Our target is a VOC domain-containing protein from Photobacterium: MKGYVEHINIQVSQPEKTIHFLLTALPEWTIRGEGKIDNWFGKPMHWYHIGDQDSYVAIGSGGEGQVPDWQGNASGIKHVGIVVERIDDTVEKLMNAGYEIDHWSADHPYRRSVYFIDDNNLEIEFIEYFTDDCALRNDYSQ

Our starting design is a 73-residue minibinder: VSYVEDDSWFERQFRQIMEFYARTGNRKAAVRSLRALLRKRRRWYIRRGVPEEEARRLAAEFILELLREYLRR

Here is the predicted structure of the unmutated complex.
Amino acid sequence: MKGYVEHINIQVSQPEKTIHFLLTALPEWTIRGEGKIDNWFGKPMHWYHIGDQDSYVAIGSGGEGQVPDWQGNASGIKHVGIVVERIDDTVEKLMNAGYEIDHWSADHPYRRSVYFIDDNNLEIEFIEYFTDDCALRNDYSQ
Amino acid sequence: VSYVEDDSWFERQFRQIMEFYARTGNRKAAVRSLRALLRKRRRWYIRRGVPEEEARRLAAEFILELLREYLRR
């Protein structure tokens, strides 16, 4: 077994908004688990694991302010990237639910990405690859 | 790859929206995406000090020019 990104952990002001976004985009994902911490630095914190059997996004409540804008030099995680089978289906599900595309990626012959900003200002990227060949997927010369 | 919202960035976004439309036939989603791109261009002008009414006009002209160039191909 080799290392892989099993989860990220984010704290937001409105967890239900990010949960709804993720489950709309990825209907096979579930709320795998949840719980609470009675006192997380002076506030109750509810946590959620949203994902499948292999990986998840960990979401905590009680976040103050917005996630910092991805366009800027603030330190932190700028976006979360999620591979999907058919990017256009993902886009249509999200747009039918009222979400808007923020932007599309630059051209690449073997992949396409689309970016959304959710209601907590978190940037989420969806990626479709057009080949199973890792060398082609990872070609930075295109 | 440029992440700065310069003219070439807007041109690429426009092309990607039109290609999305070509792949899916989803006119409603494509039109919504073009309206969102128009709003981004309007904000782009406003951030550069252009008054709101002029920014709306300039953004519309920019998107219309992209459409004219696209239709010439």
């Amino acid at each position: 077994m080799k290392g892989y990104v099993e989860h990220i952990n984010i704290q937001v002001s409105q967890p239900e908004k990010t949960i709804h976004f993720l489950l709309t985009a990825l209907p096979e994902w579930t709320i795998r688990g949840e719980g609470k911490i009675d006192n997380w630095f002076g506030k109750p914190m509810h946590w959620y694991h949203i994902g499948d059997q292999d990986s998840y996004v960990a979401i905590g409540s009680g976040g103050e302010g917005q996630v910092p804008d991805w366009q800027g030099n603030a330190s932190g995680i700028k976006h979360v990237g999620i591979v999907v089978e058919r990017i256009d289906d993902t886009v249509e599900k999200l747009m039918n639910a009222g979400y808007e595309i923020d932007h599309w990626s630059a051209d690449h012959p073997y992949r396409r990405s689309v970016y959304f900003i959710d209601d907590n200002n978190l940037e989420i990227e969806f990626i479709e690859y057009f080949t199973d060949d890792c060398a082609l997927r990872n070609d930075y010369s295109q | 790859v440029s992440y700065v919202e310069d003219d070439s960035w807007f041109e690429r976004q426009f092309r990607q929206i039109m290609e999305f439309y070509a792949r899916t036939g989803n006119r409603k989603a494509a039109v919504r995406s073009l309206r969102a791109l128009l709003r981004k261009r309007r904000r782009w002008y406003i951030r550069r000090g252009v008054p709101e009414e002029e920014a709306r006009r300039l953004a519309a002209e920019f998107i219309l020019e992209l459409l004219r160039e696209y239709l010439r191909r």

The site on the target runs from a helix bearing Asp88, Glu92 and Met95, through a strand with His103 and Trp104, to a loop holding Asp107, with Arg112 nearby. The binder meets it mainly with two helices. Every structure and binding effect we discuss is computed, and none has been tested experimentally.

Each candidate is built on the baseline, our best design so far. Mutations are always in the binder, and the partners they touch belong to the target.

## Candidate 1

We begin with tryptophan in place of Gln16 and leucine in place of Arg23. Gln16 rests on target Trp104 and hydrogen-bonds to Asp107 and the Ser105 backbone, while Arg23 forms a salt bridge with Asp88.

With these installed, the binder is predicted to prove far inferior. No reliable pose emerges, perhaps because two polar anchors disappear together.

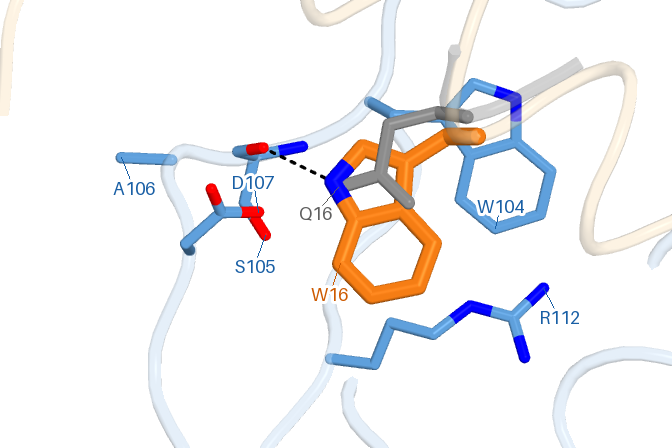
Tryptophan in place of Gln16 near target Trp104, Ser105 and Asp107, with old side chains gray, new ones orange and target residues blue. The close-ups each come from a single predicted structure, whose polar contacts are dashed; only those that persist from model to model count as bonds in the text.

## Candidate 2

Next comes lysine in place of Thr24, which sits against Asp88 and Glu92, and histidine in place of Arg39, which pairs with Glu100.

For this variant, we'd expect much weaker binding than the baseline's. Lys24 gains salt bridges to Asp89 and Glu92, while His39 has no lasting partner. Nearby binder residues lose some packing, so lysine may crowd this spot despite its suitable charge.

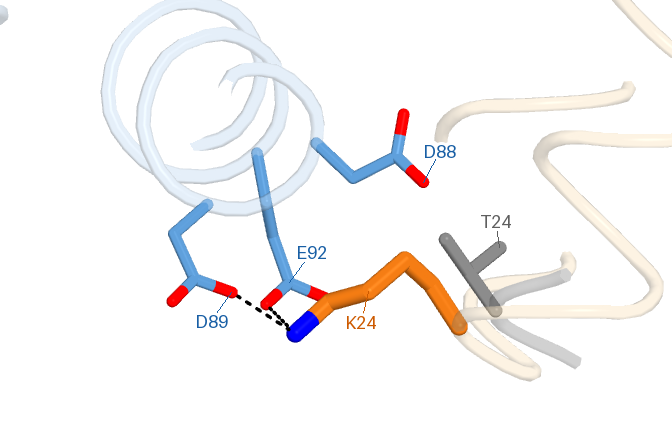
Lysine in place of Thr24, beside target Asp88, Asp89 and Glu92.

## Candidate 3

Now take tyrosine in place of Glu5, a loop residue hydrogen-bonded to Gln71, and lysine in place of Arg23, the partner of Asp88.

Probably, this leaves the binder holding the target far less tightly. Tyr5 keeps its hydrogen bond, but Lys23 loses the salt bridge while remaining near the positive Arg112. Binder Phe20 also comes off Trp104. Arginine's reach and shape may matter beyond its charge.

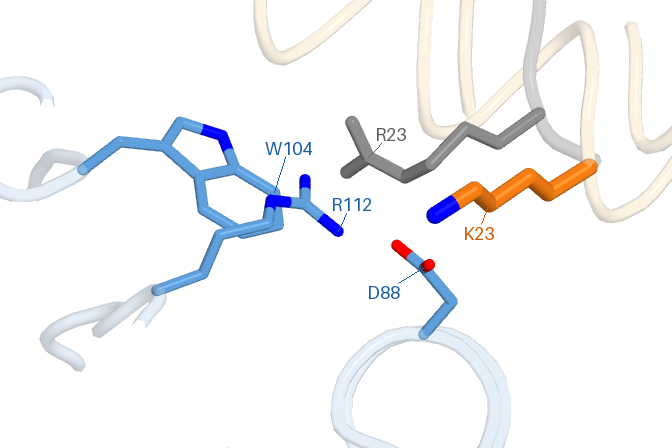
Lysine in place of Arg23, with target Asp88, Trp104 and Arg112.

## Candidate 4

Here we have serine in place of Ala36, which grazes Glu100, and again histidine in place of Arg39, Glu100's salt-bridge partner.

With both installed, the model predicts a roughly equivalent binder. Ser36 only brushes the target, and His39 gives up the bridge. That bridge looks dispensable, which points to Lys24 as the likelier trouble in candidate 2.

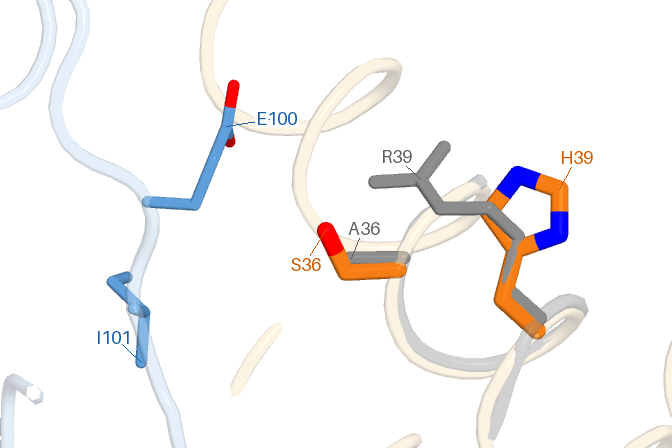
Serine in place of Ala36 and histidine in place of Arg39, near target Glu100 and Ile101.

## Candidate 5

This one has methionine in place of Glu5, arginine in place of Ala29 and glutamate in place of Arg39. The originals contact Gln71, Met95 and Glu100, respectively.

We'd expect binding well below the baseline's. Met5 rests on Gln71, Arg29 adds a hydrogen bond to Asn96, and Glu39 finds no stable partner. Binder residues 20, 24 and 26 all lose contacts with Glu92, suggesting that Arg29 may disturb its neighbors.

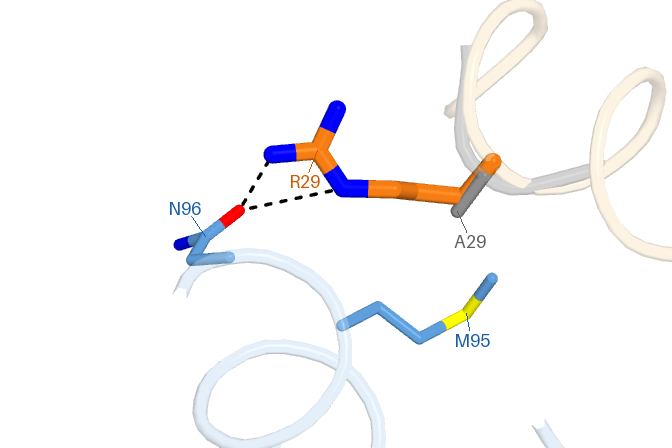
Arginine in place of Ala29, beside target Met95 and Asn96.

## Candidate 6

Consider leucine in place of Tyr3, which skims Trp70 and Gln71, and leucine in place of Ala29, which lies against Met95.

The pair probably leaves the binder gripping more tightly, and both mutations enter the baseline. Leu3 makes no persistent contact, while Leu29 covers both Glu92 and Met95. Fuller nonpolar packing against the target helix is the likely gain. Binder Arg39 loses its bridge, and binder Arg32 now pairs with Glu100.

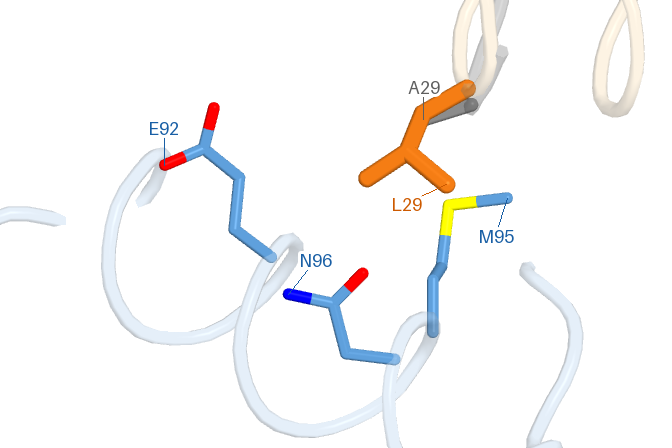
Leucine in place of Ala29, with target Glu92, Met95 and Asn96.

## Candidate 7

We turn to lysine in place of Gln13 and tyrosine in place of Lys40. Gln13 lies against His103 and Trp104, hydrogen-bonding to the latter's backbone, and Lys40 pairs with Asp102.

With these installed, the predicted binder is much inferior. It has no dependable pose, and either mutation could be responsible, since both alter polar links to the target strand.

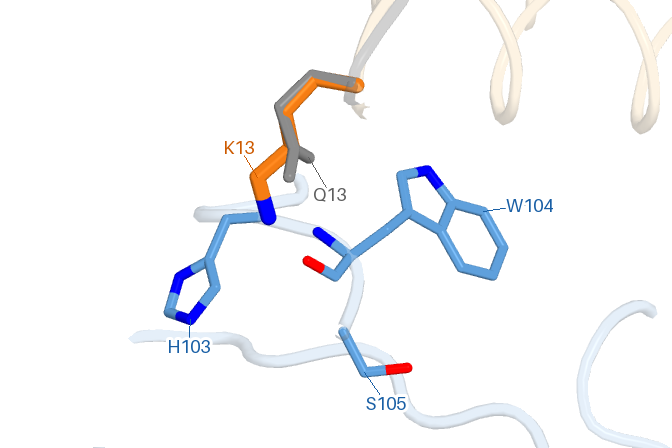
Lysine in place of Gln13, overlaid on the baseline pose near target His103, Trp104 and Ser105.

## Candidate 8

Now we try arginine in place of Gln16, which touches Trp104 and Ser105, with leucine in place of Arg23, again Asp88's partner.

For this variant, expected binding is far weaker than the baseline's. Arg16 bridges to Asp107 but approaches Arg112 and loses the Ser105 bond. Leu23 hardly reaches the target, and binder Phe20 leaves Trp104. Losing the Asp88 bridge is a plausible cause shared with candidates 1 and 3.

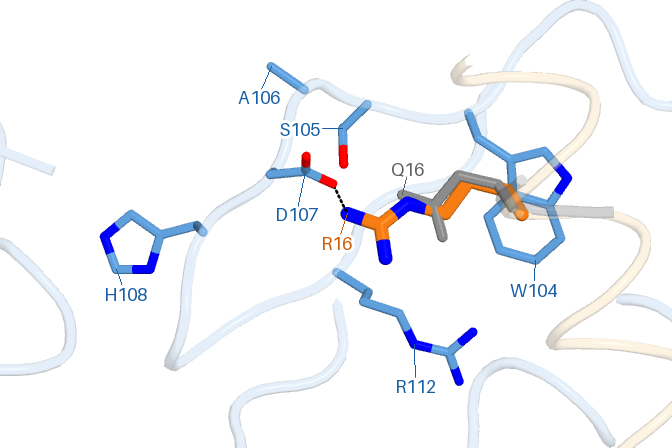
Arginine in place of Gln16, with target Trp104, Ser105, Asp107 and Arg112.

## Candidate 9

Next is glutamine in place of Arg15, which pairs with Asp107, and glutamate in place of Ser33, which just reaches Met95 and Ile101.

Probably, the binder holds about as tightly, so the baseline stays. Gln15 loses the bridge, while Glu33 settles against Met95 and Ile101 and hydrogen-bonds to Trp104. Loss and gain may cancel, or both may be minor.

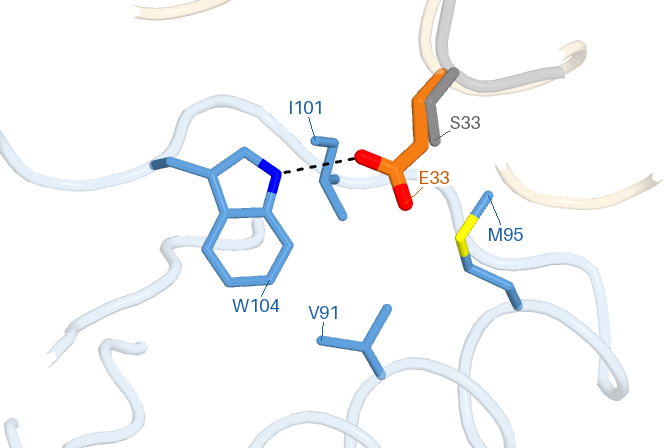
Glutamate in place of Ser33, near target Met95, Ile101 and Trp104.

## Candidate 10

Here isoleucine goes in place of Val1, which touches Ala106, and methionine in place of Leu29, which covers Glu92 and Met95.

With these installed, we predict an equivalent binder. Ile1 drifts from the target, while Met29 preserves leucine's contacts and adds Asn96. Either sizable nonpolar side chain seems to suit position 29.

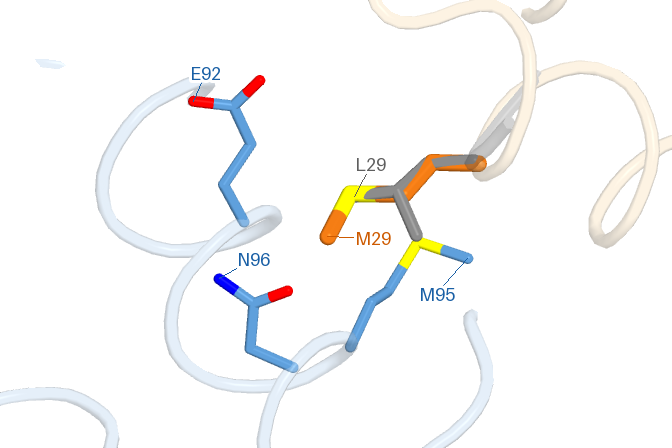
Methionine in place of Leu29, beside target Glu92, Met95 and Asn96.

## Candidate 11

Take histidine in place of Arg12, glutamate in place of Gln13 and lysine in place of Arg32. Arg12 grazes Ala106 and Asp107, and Gln13 holds His103 and Trp104. Arg32 bonds to the Met95 and Tyr99 backbones and pairs with Glu100.

We'd expect binding on par with the baseline's. His12 engages Ser105 and Ala106, and Glu13 keeps glutamine's contacts. Lys32 loses arginine's bonds, but binder Arg39 recovers Glu100, so the gains may offset the losses.

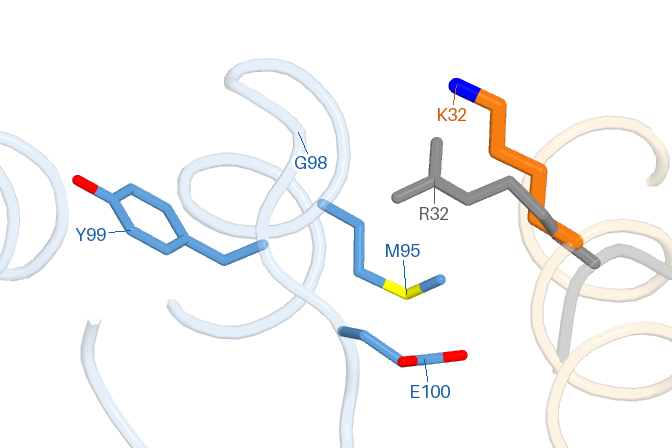
Lysine in place of Arg32, with target Met95, Tyr99 and Glu100.

## Candidate 12

Now we have arginine in place of Gln13, glutamate in place of Leu29 and arginine in place of Ser33. The originals meet His103 and Trp104, Glu92 and Met95, and the fringe of Met95 and Ile101, respectively.

These probably leave the binder far more loosely attached. No convincing pose appears. Glu29 could repel Glu92, and, as in candidate 7, a long positive side chain may fit poorly at position 13.

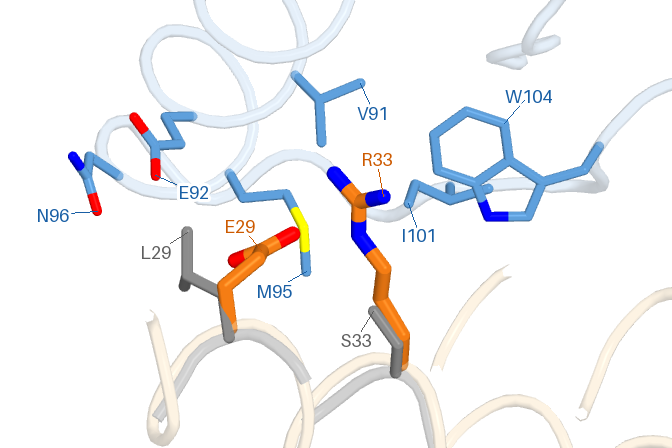
Glutamate in place of Leu29 and arginine in place of Ser33, overlaid on the baseline pose near target Glu92, Met95 and Ile101.

## Candidate 13

Consider histidine in place of Phe20, which nestles among Asp88, Val91, Glu92 and Trp104, and phenylalanine in place of Arg32, which grips Met95, Tyr99 and Glu100.

With these installed, the modeled binder proves far inferior. His20 turns to Asp88 and Arg112, and Phe32 keeps only its packing on Met95. The pose shifts, and binder Arg15 and Arg23 lose their salt bridges. Phe20's nonpolar ring may be what seats the first helix.

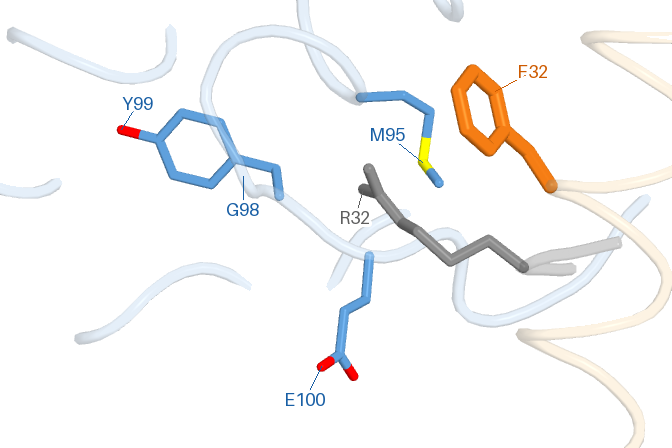
Phenylalanine in place of Arg32, beside target Met95, Tyr99 and Glu100.

## Candidate 14

Along the first helix, we put methionine in place of Arg12, lysine in place of Arg15 and lysine in place of Gln16. Arg12 skims Ala106 and Asp107, Arg15 pairs with Asp107, and Gln16 holds Trp104 and Ser105.

We'd expect stronger binding than the baseline's, and all three mutations carry forward. Met12 lies on Ser105 and Ala106, and Lys15 retains its bridge. Lys16 keeps glutamine's contacts while adding Ala106 and a salt bridge to Asp107. Better packing and charge pairing along this loop likely work together.

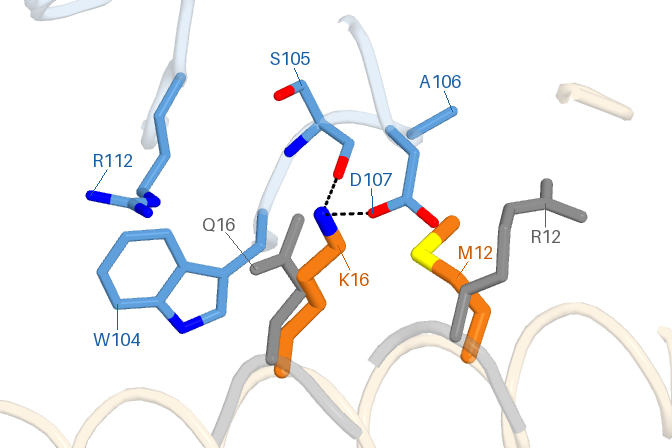
Lysine in place of Gln16 and methionine in place of Arg12, with target Trp104, Ser105, Ala106 and Asp107.

## Candidate 15

Next come aspartate in place of Met12, valine in place of Leu29 and histidine in place of Arg32. Met12 covers Ser105 and Ala106, Leu29 covers Glu92 and Met95, and Arg32 grips Met95, Tyr99 and Glu100.

Probably, these leave the binder holding much less tightly. Asp12 trades packing for a like charge near Asp107, Val29 no longer reaches Glu92, and His32 loses arginine's polar bonds. Each could contribute.

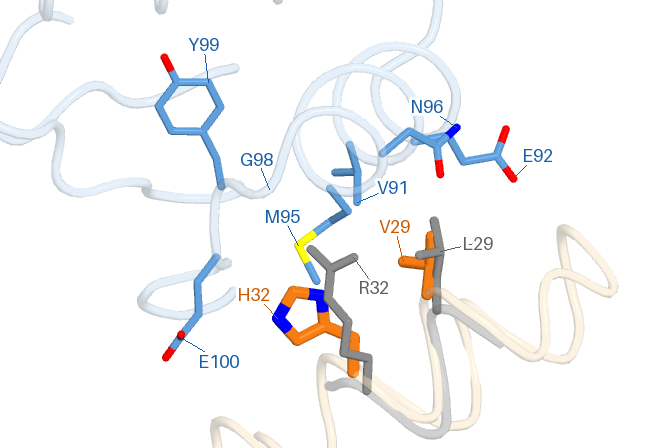
Histidine in place of Arg32 and valine in place of Leu29, near target Glu92, Met95, Tyr99 and Glu100.

## Candidate 16

Here methionine goes in place of Lys16, which bonds to Ser105 and Asp107, and asparagine in place of Leu29, which rests on Glu92 and Met95.

With these installed, we predict an inferior binder. Met16 still packs on Trp104 but loses both polar bonds, and Asn29 touches only Met95. This likely gives back part of each earlier gain.

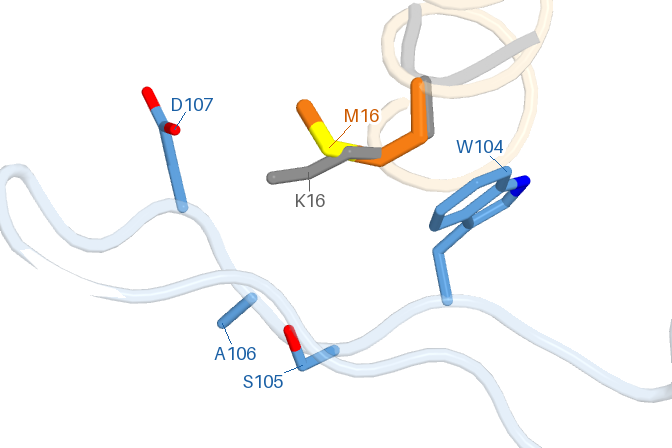
Methionine in place of Lys16, with target Trp104, Ser105 and Asp107.

## What the target asks for

The best design is candidate 14, with a confidently modeled interface and better predicted binding than the start: VSLVEDDSWFEMQFKKIMEFYARTGNRKLAVRSLRALLRKRRRWYIRRGVPEEEARRLAAEFILELLREYLRR

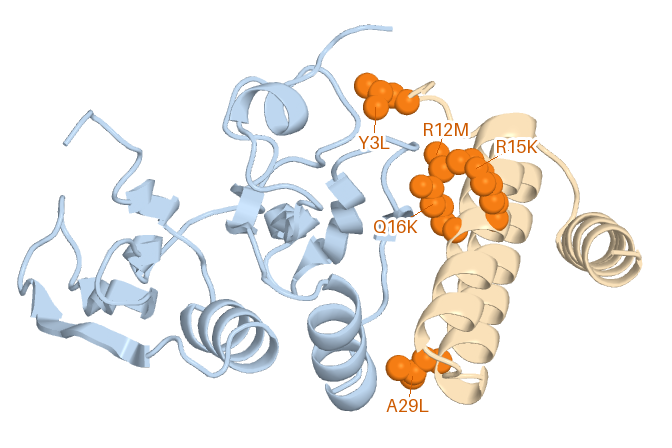
The final complex, with the target pale blue, the binder pale orange and side chains that differ from the start as orange spheres.

Because the mutations came in groups, our lessons about single positions are inferences. The predictions favor nonpolar packing from the binder's Phe20 against Val91 and Trp104, leucine or methionine at 29 against Met95, and methionine at 12 over Ser105 and Ala106.

Around that packing, they favor Lys16 reaching Ser105 and Asp107, Arg23 paired with Asp88, and glutamine or glutamate at 13 against the strand. Arginine suits position 32, though lysine appears tolerable, while the salt bridge from 39 seems optional.

They argue against replacing Arg23 or Phe20, and against long positive side chains at 13 or 24, aspartate at 12, rings at 32, and small or polar residues at 29. A new salt bridge alone is no promise of tighter predicted binding, especially if the surrounding packing suffers.